The target was a chalcone isomerase domain-containing protein from Pseudomonadota.

Target sequence: MLEPAAVESAGRRPERGKKPLSATRRAVLLALAAAPFAALANSDPTASLQRWGSGEFRRFGFLVYEATLWATDDPQRPPLALKLTYKRSLAGQAIAEASVKEIRNLGRTDEASLQRWGAAMARLFPDVKAGDHIIGQYTPEAARFYFNGRLLGSIDEPAFAQAFFAIWLDPKTSAPELRAALLQRVG

Starting minibinder sequence: MKLKEEVKKIAEKLLKEYEKYKDKDPEKGKILMKVYKYLYKNYENISDDDDFEQKMFTYILLA

This is the structural model for those sequences.
């Protein structure tokens, strides 16, 4: 197995240490080889989180989706993830539009940001059918989105991530019964 | 499920929601009747069940 020999001395390697490192470098190389394969698998954004509550979103009496919250000991601060399991077919553009309307309704976001975020969501969000799920992963830096377990992409703006997850978690949400259900520790 | 059967189920549910809110929340009642009328204007132009459901529930979501 031939590798770039010139890279071997570049720096990561023989730092003193135990093992992680050097000459030495065989144990380190084996560990690194394993890590890339784990990184290539789609990671489960809920794997290190605790399950919190679940609730239903209804529009005019029609069940649209069920949501489940995954979080740490504080379910209102990142890191957290929200899994929406859709019960109806919806256009992805409509999901983006609905999200913009909800963010606007919270009253804390300027229209230029809403327009930019709406365009980003419309490019990212797929059409959904009953049984599909989208997971939104909220980190301090970004919102990442998964469709049926596959990474769709991210919007790497802290302000977007905060505004987007406020749709469900802000006290002024348009869906207070869903918020209450999500914030219940049940699992 | 056949399109006519699905339309009937959606229409019945919309009318039930309308009756529930028409006096308690008249603005919601107006929206519900608007959705009901959208259903009847558009179901004849929809070529399959998936297209119909997506258009209808997209409208319901955004109305």
């Amino acid at each position: 197995m031939l590798e770039p020999a010139a890279v071997e001395s570049a720096g990561r390697r023989p730092e003193r240490g135990k093992k992680p490192l050097s000459a030495t470098r065989r144990a380190v190389l084996l560990a690194l080889a394993a890590a890339p394969f784990a990184a290539l698998a789609n990671s489960d954004p809920t794997a290190s989180l605790q399950r919190w509550g679940s609730g239903e979103f209804r529009r005019f009496g029609f069940l649209v989706y069920e949501a489940t919250l995954w979080a740490t000991d504080d379910p209102q601060r990142p890191p957290l993830a929200l899994k929406l399991t859709y019960k109806r077919s919806l256009a992805g553009q409509a999901i983006a539009e609905a999200s913009v309307k909800e963010i606007r309704n919270l009253g804390r976001t300027d229209e230029a940001s809403l327009q930019r975020w709406g365009a980003a969501m419309a490019r990212l969000f797929p059409d959904v059918k009953a049984g599909d799920h989208i997971i939104g992963q909220y980190t301090p830096e970004a919102a990442r989105f998964y469709f049926n377990g596959r990474l769709l992409g991210s919007i790497d703006e802290p302000a977007f991530a905060q505004a987007f997850f406020a749709i469900w978690l802000d006290p002024k949400t348009s869906a207070p019964e869903l918020r209450a259900a999500l914030l219940q520790r049940v699992g | 499920m056949k399109l006519k059967e699905e339309v009937k189920k959606i229409a019945e549910k919309l009318l039930k929601e309308y009756e529930k809110y028409k006096d308690k929340d008249p603005e919601k009642g107006k929206i519900l009747m608007k959705v009901y009328k959208y259903l009847y204007k558009n179901y004849e132009n929809i070529s399959d069940d998936d297209d119909f459901e997506q258009k209808m529930f997209t409208y319901i979501l955004l109305a």

All structures and binding outcomes described here were computed, not measured experimentally.

## Variant 1: Q54H+A63L

With Q54H+A63L, the modelled interface deteriorated sharply, and no reliable pose emerged. In the parent sequence, binder Gln54 had lain against target Ser89, Leu90 and Ala91 and hydrogen-bonded to Asp127, while the backbone of binder Ala63 bonded to target Arg59. Either mutation could have disrupted binding in the model.

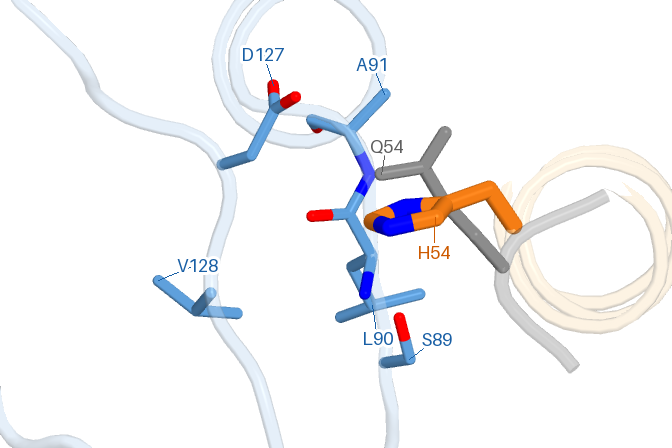
Q54H beside target Ser89, Leu90, Ala91 and Asp127, with the old side chain gray, the new one orange and target residues blue. Throughout, dashed lines are the polar contacts of just the one model drawn; a bond that most other predictions lack is treated as absent in the text.

## Variant 2: K28T+L62K

K28T+L62K ranked about level with the parent sequence and was not retained. Binder Thr28 still touched target Phe60. In a shifted pose, binder Lys62 kept leucine's contact with target Ala94, lost those with Ala98 and Lys101, and formed a salt bridge with Glu97, which may have offset the losses.

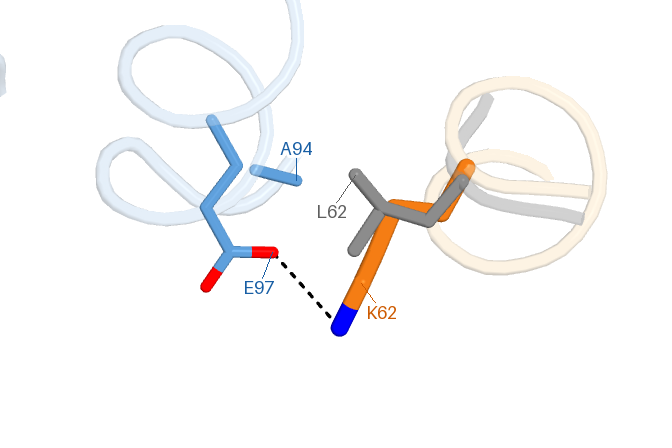
L62K with target Ala94 and Glu97, the old binder overlaid on the new pose.

## Variant 3: L62Y+A63L

The L62Y+A63L variant ranked far worse and could not be docked with confidence. Binder Leu62 had rested on the target helix bearing Ala94, Glu97 and Ala98. Both replacements added bulk at the binder's C-terminus, and A63L had now appeared in two unsuccessful variants, although never alone.

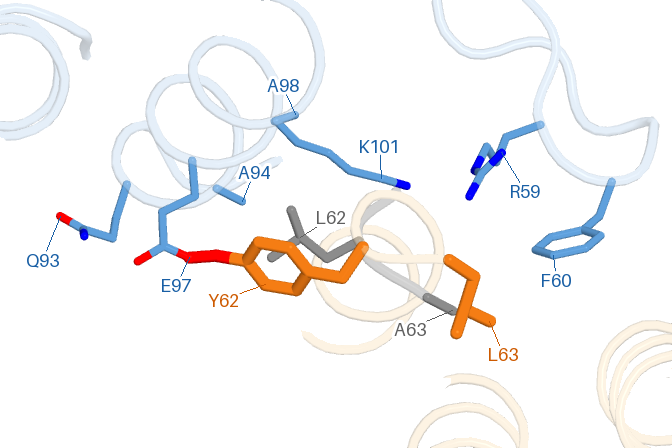
L62Y+A63L near target Arg59, Phe60, Ala94, Glu97 and Ala98.

## Variant 4: L32I

L32I improved the modelled interface and was carried into the parent sequence. Isoleucine, like leucine, met target Phe60 from the binder's second helix, and binder Val35 now reached the same ring. Branching closer to the backbone may have adjusted the hydrophobic surface to enclose this loop residue more fully.

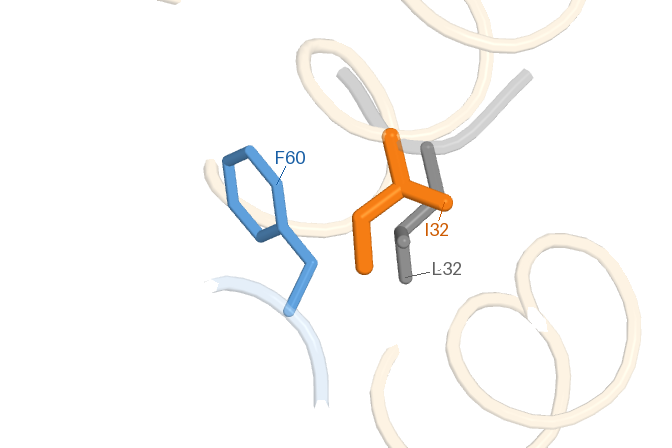
L32I beside target Phe60.

## Variant 5: I31R+L61D

I31R+L61D was greatly inferior by the score. Binder Arg31 still touched target Phe60 but brought positive charge near Arg59. Binder Asp61 retained target Leu90 but lost Ala94 and Ala98, and binder Ala63 lost its backbone bond to target Arg59. Both mutations placed charge at nonpolar contacts, a plausible cost.

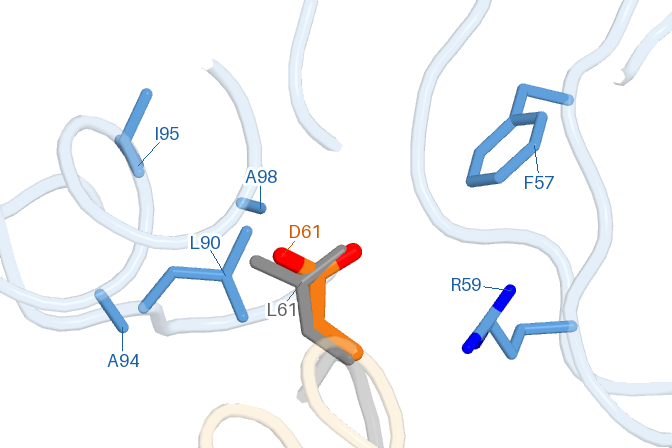
L61D among target Phe57, Arg59, Leu90, Ala94 and Ala98.

## Variant 6: L61H+L62F

L61H+L62F left the ranking essentially unchanged and was set aside. Binder His61 exchanged target Ala94 and Ala98 for Phe57 while keeping Leu90 and the backbone bond to Arg59. Binder Phe62 touched only target Glu97. On the binder's first helix, Lys13 disengaged, Glu6 and Val7 reached target Phe62, and Glu6 paired with target Arg88. The gains apparently balanced the losses.

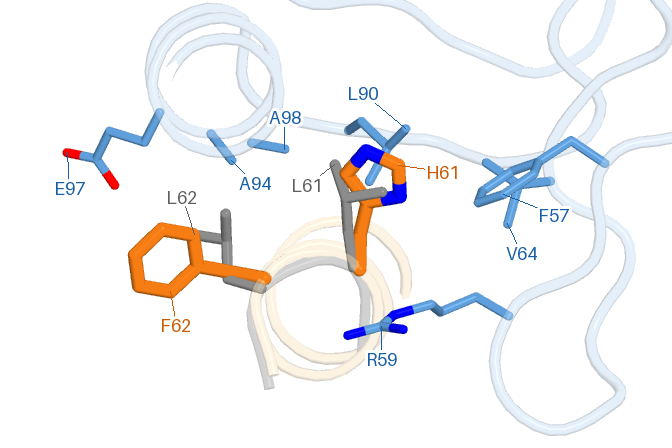
L61H+L62F with target Phe57, Arg59, Leu90, Ala94, Glu97 and Ala98.

## Variant 7: K13R+V35T

Introducing K13R+V35T caused a large deterioration in the modelled interface. Binder Arg13 preserved lysine's contacts with target Gly61 and Phe62, but its charge lay near target Arg58. The more polar binder Thr35 only grazed target Phe60, and binder Leu61 lost its backbone bond to target Arg59. Repulsion and poorer packing may both have contributed.

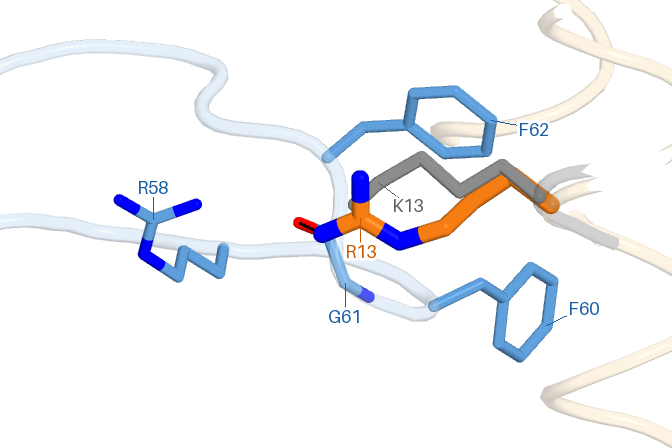
K13R near target Arg58, Phe60, Gly61 and Phe62.

## Variant 8: E53T+Q54E

The E53T+Q54E variant ranked worse. Shortening binder residue 53 removed its steady contact with target Ser89. Binder Glu54 still lay along target Ser89 to Ala91 and bonded to the Ala91 backbone, but its carboxylate now approached Asp127, probably unfavorably. The pose moved, and binder Thr58 lost its own hydrogen bond to target Ala91.

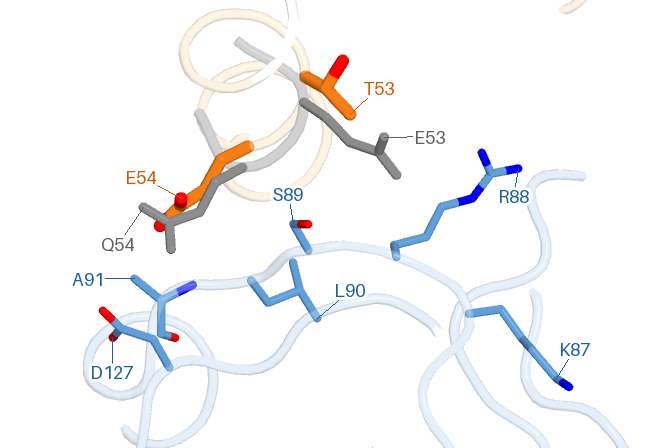
E53T+Q54E beside target Ser89, Leu90, Ala91 and Asp127.

## Variant 9: E17S+V35K

By the score, E17S+V35K was far inferior to the parent sequence. Binder Ser17 lost glutamate's contacts with target Phe60 and Gly61, while binder Lys35 still touched Phe60 but added charge beside the ring. The first helix traded contacts as in variant 6. Both replacements of binder Val35 had accompanied large losses, suggesting a nonpolar preference, though neither was tested alone.

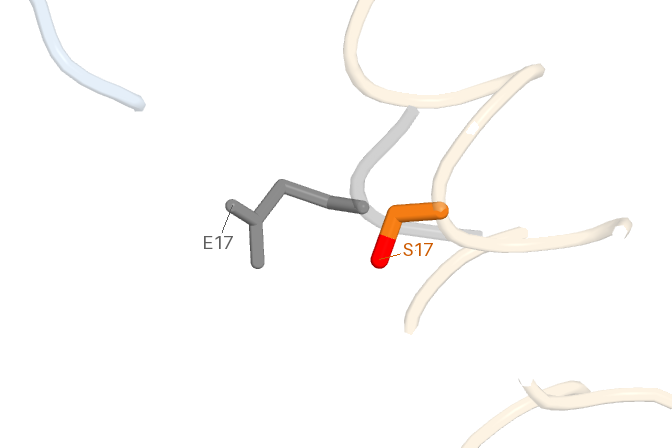
E17S with the old binder overlaid on the new pose and no target residue near enough to draw.

## Variant 10: E53D

The modelled interface deteriorated with E53D. Binder Asp53 kept glutamate's contact with target Ser89 and added hydrogen bonds to its side chain and backbone. These contacts did not explain the decline, although aspartate's lower helix propensity might have mattered.

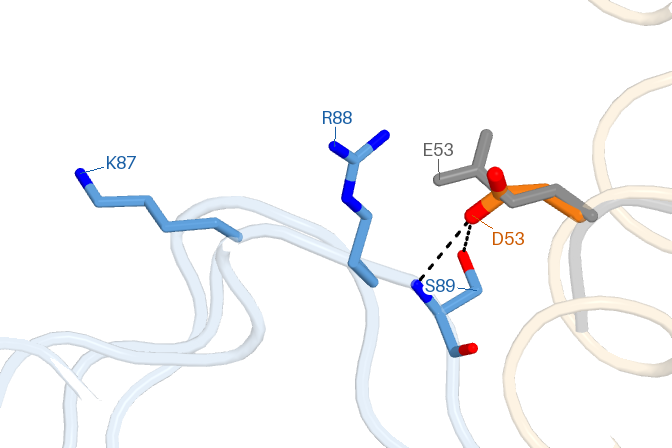
E53D near target Lys87, Arg88 and Ser89.

## Variant 11: T58N+I60V

T58N+I60V ranked better, and both mutations joined L32I in the parent sequence. Binder Asn58 preserved the hydrogen bond to the target Ala91 backbone and the contact with Ala94. Binder Val60 still met target Arg59 and Phe62, keeping its backbone bond to Arg59.

The pose shifted, releasing binder Lys13, bringing binder Glu6 and Val7 onto target Phe62, and forming a salt bridge from Glu6 to target Arg88. The same exchange had occurred without benefit in variants 6 and 9, so it did not by itself explain the gain, and neither mutation could be credited separately.

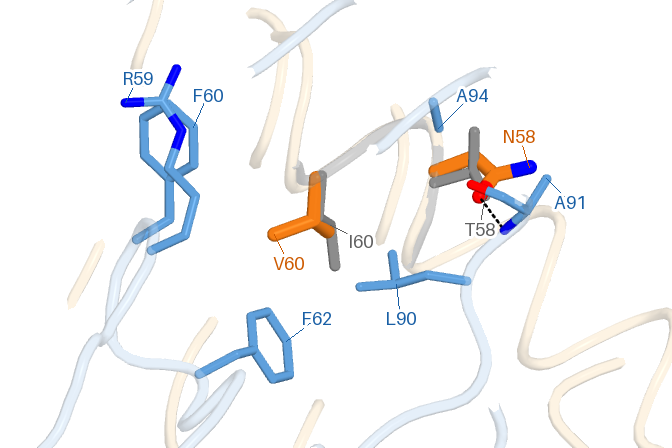
T58N+I60V with target Arg59, Phe62, Ala91 and Ala94.

## Variant 12: L62P

L62P ranked far worse, with no dependable pose. Binder Leu62 had covered target Ala94, Glu97 and Ala98. Proline has less reach and no backbone amide hydrogen, so it probably both reduced this packing and distorted the end of the binder's third helix.

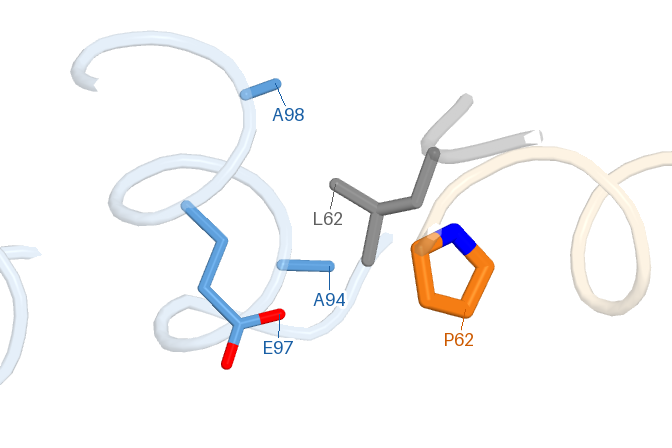
L62P facing target Ala94, Glu97 and Ala98.

## Variant 13: L61V

Under L61V, the modelled interface deteriorated substantially. The pose shifted, and binder Val61 touched only target Leu90, losing Ala94, Ala98 and the backbone bond to Arg59. Hydrophobicity alone seemed insufficient: leucine and histidine both extend further than valine, and both had contacted more of this site.

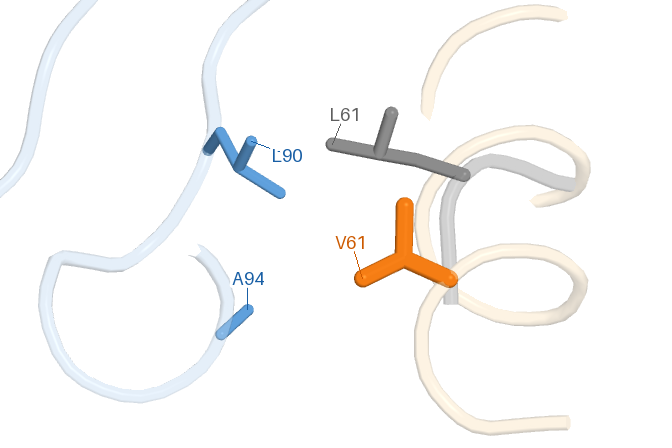
L61V with target Leu90 and Ala94, the old binder overlaid on the new pose.

## Variant 14: L62S

The L62S variant was markedly inferior by the score and yielded no trustworthy complex. Small, polar serine probably could not replace the binder leucine's coverage of target Ala94, Glu97 and Ala98. The earlier tolerance of lysine and phenylalanine, each in a double mutant, suggested a need for ample hydrocarbon surface here.

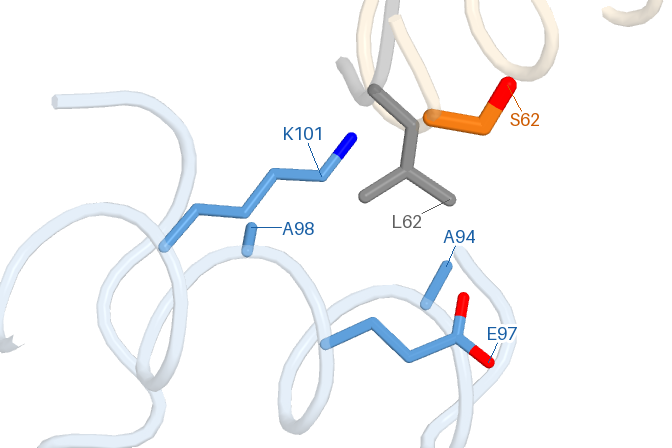
L62S opposite target Ala94, Glu97, Ala98 and Lys101.

## Variant 15: Q54K+A63N

Q54K+A63N ranked far worse, and its placement was uncertain. Binder Gln54 had contacted target Ser89 to Ala91, while binder Ala63 had touched target Phe60 and bonded to Arg59. Although lysine could in principle pair with target Asp127, no benefit was evident. Every enlargement of residue 63 had coincided with loss of the pose, always alongside another mutation.

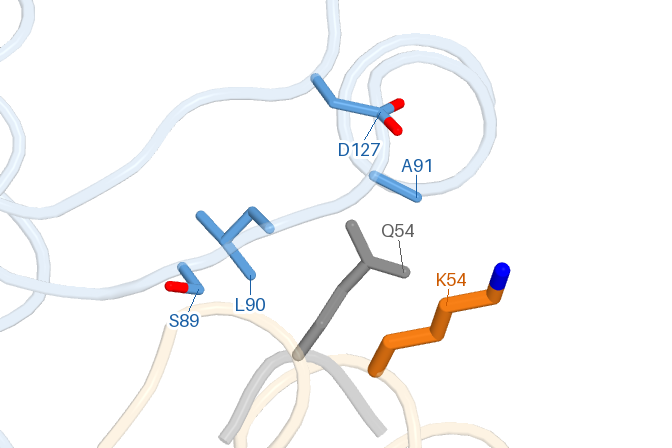
Q54K near target Ser89, Leu90, Ala91 and Asp127, the variant overlaid on the earlier pose.

## Variant 16: L61D

L61D on its own made the modelled interface deteriorate severely, leaving no credible pose. A short, charged side chain was presumably ill suited to the nonpolar patch of target Leu90, Ala94 and Ala98 that binder Leu61 had occupied. This mutation might therefore have sufficed for the decline in variant 5.

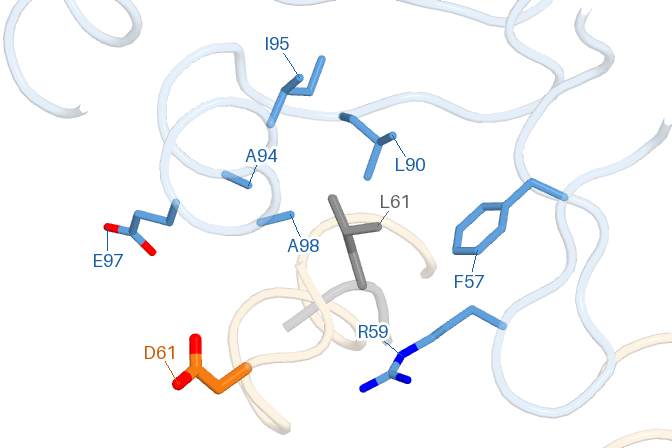
L61D among target Phe57, Arg59, Leu90, Ala94 and Ala98, the variant overlaid on the earlier pose.

## Variant 17: L14I+N58F

The pair L14I+N58F ranked much worse. Binder Ile14 largely withdrew from target Phe60, and binder Phe58 kept contact with target Ala94 but, lacking a polar group, lost the hydrogen bond to Ala91. In the altered pose, binder Glu6 and Val7 disengaged. New contacts from binder Glu17 to target Phe60 and binder Glu53 to target Ser89 apparently did not compensate.

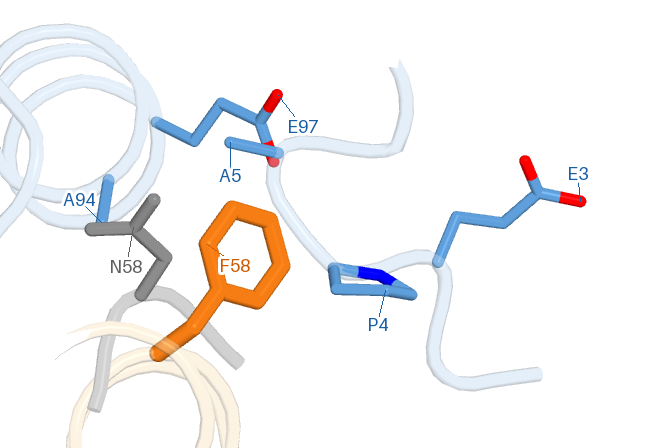
N58F near target Ala94 and Glu97, the old binder overlaid on the new pose.

## Final design and interface preferences

The best design was variant 11, carrying L32I+T58N+I60V. It ranked far better than the starting minibinder, and its interface was predicted with confidence.

Final sequence: MKLKEEVKKIAEKLLKEYEKYKDKDPEKGKIIMKVYKYLYKNYENISDDDDFEQKMFNYVLLA

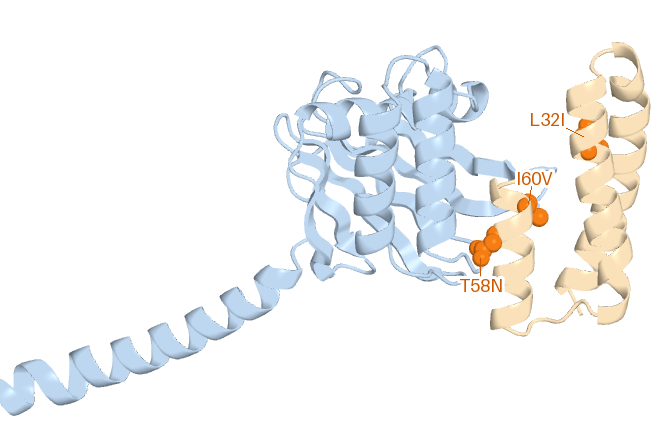
The final complex, with the target pale blue, the binder pale orange and the mutated side chains as orange spheres.

The predictions favored mainly nonpolar surfaces around two target phenylalanines. Binder Leu14, Ile31, Val35 and Ala63 surrounded target Phe60, while binder Val7, Ile10, Leu39, Met56, Phe57 and Val60 met target Phe62. Isoleucine was preferred to leucine at binder position 32, despite making no steady target contact in the final model.

The clearest preferences lay at the binder's C-terminus, where Leu61 and Leu62 covered target Leu90, Ala94, Glu97 and Ala98, and the backbones of residues 60, 61 and 63 bonded to target Arg59. Valine or aspartate at 61 and serine or proline at 62 were strongly disfavored. Along the target's Ser89 to Ala91 loop, the models favored binder Glu53 over aspartate and, less certainly, Gln54 and a small hydrogen-bonding residue at 58. Binder Glu6 and Asp50 complemented target Arg88 and Lys129. Paired mutations suggested, without isolating the effects, that designs should avoid enlarging Ala63, adding polarity at position 35, or placing like charges near target Arg58, Arg59 and Asp127.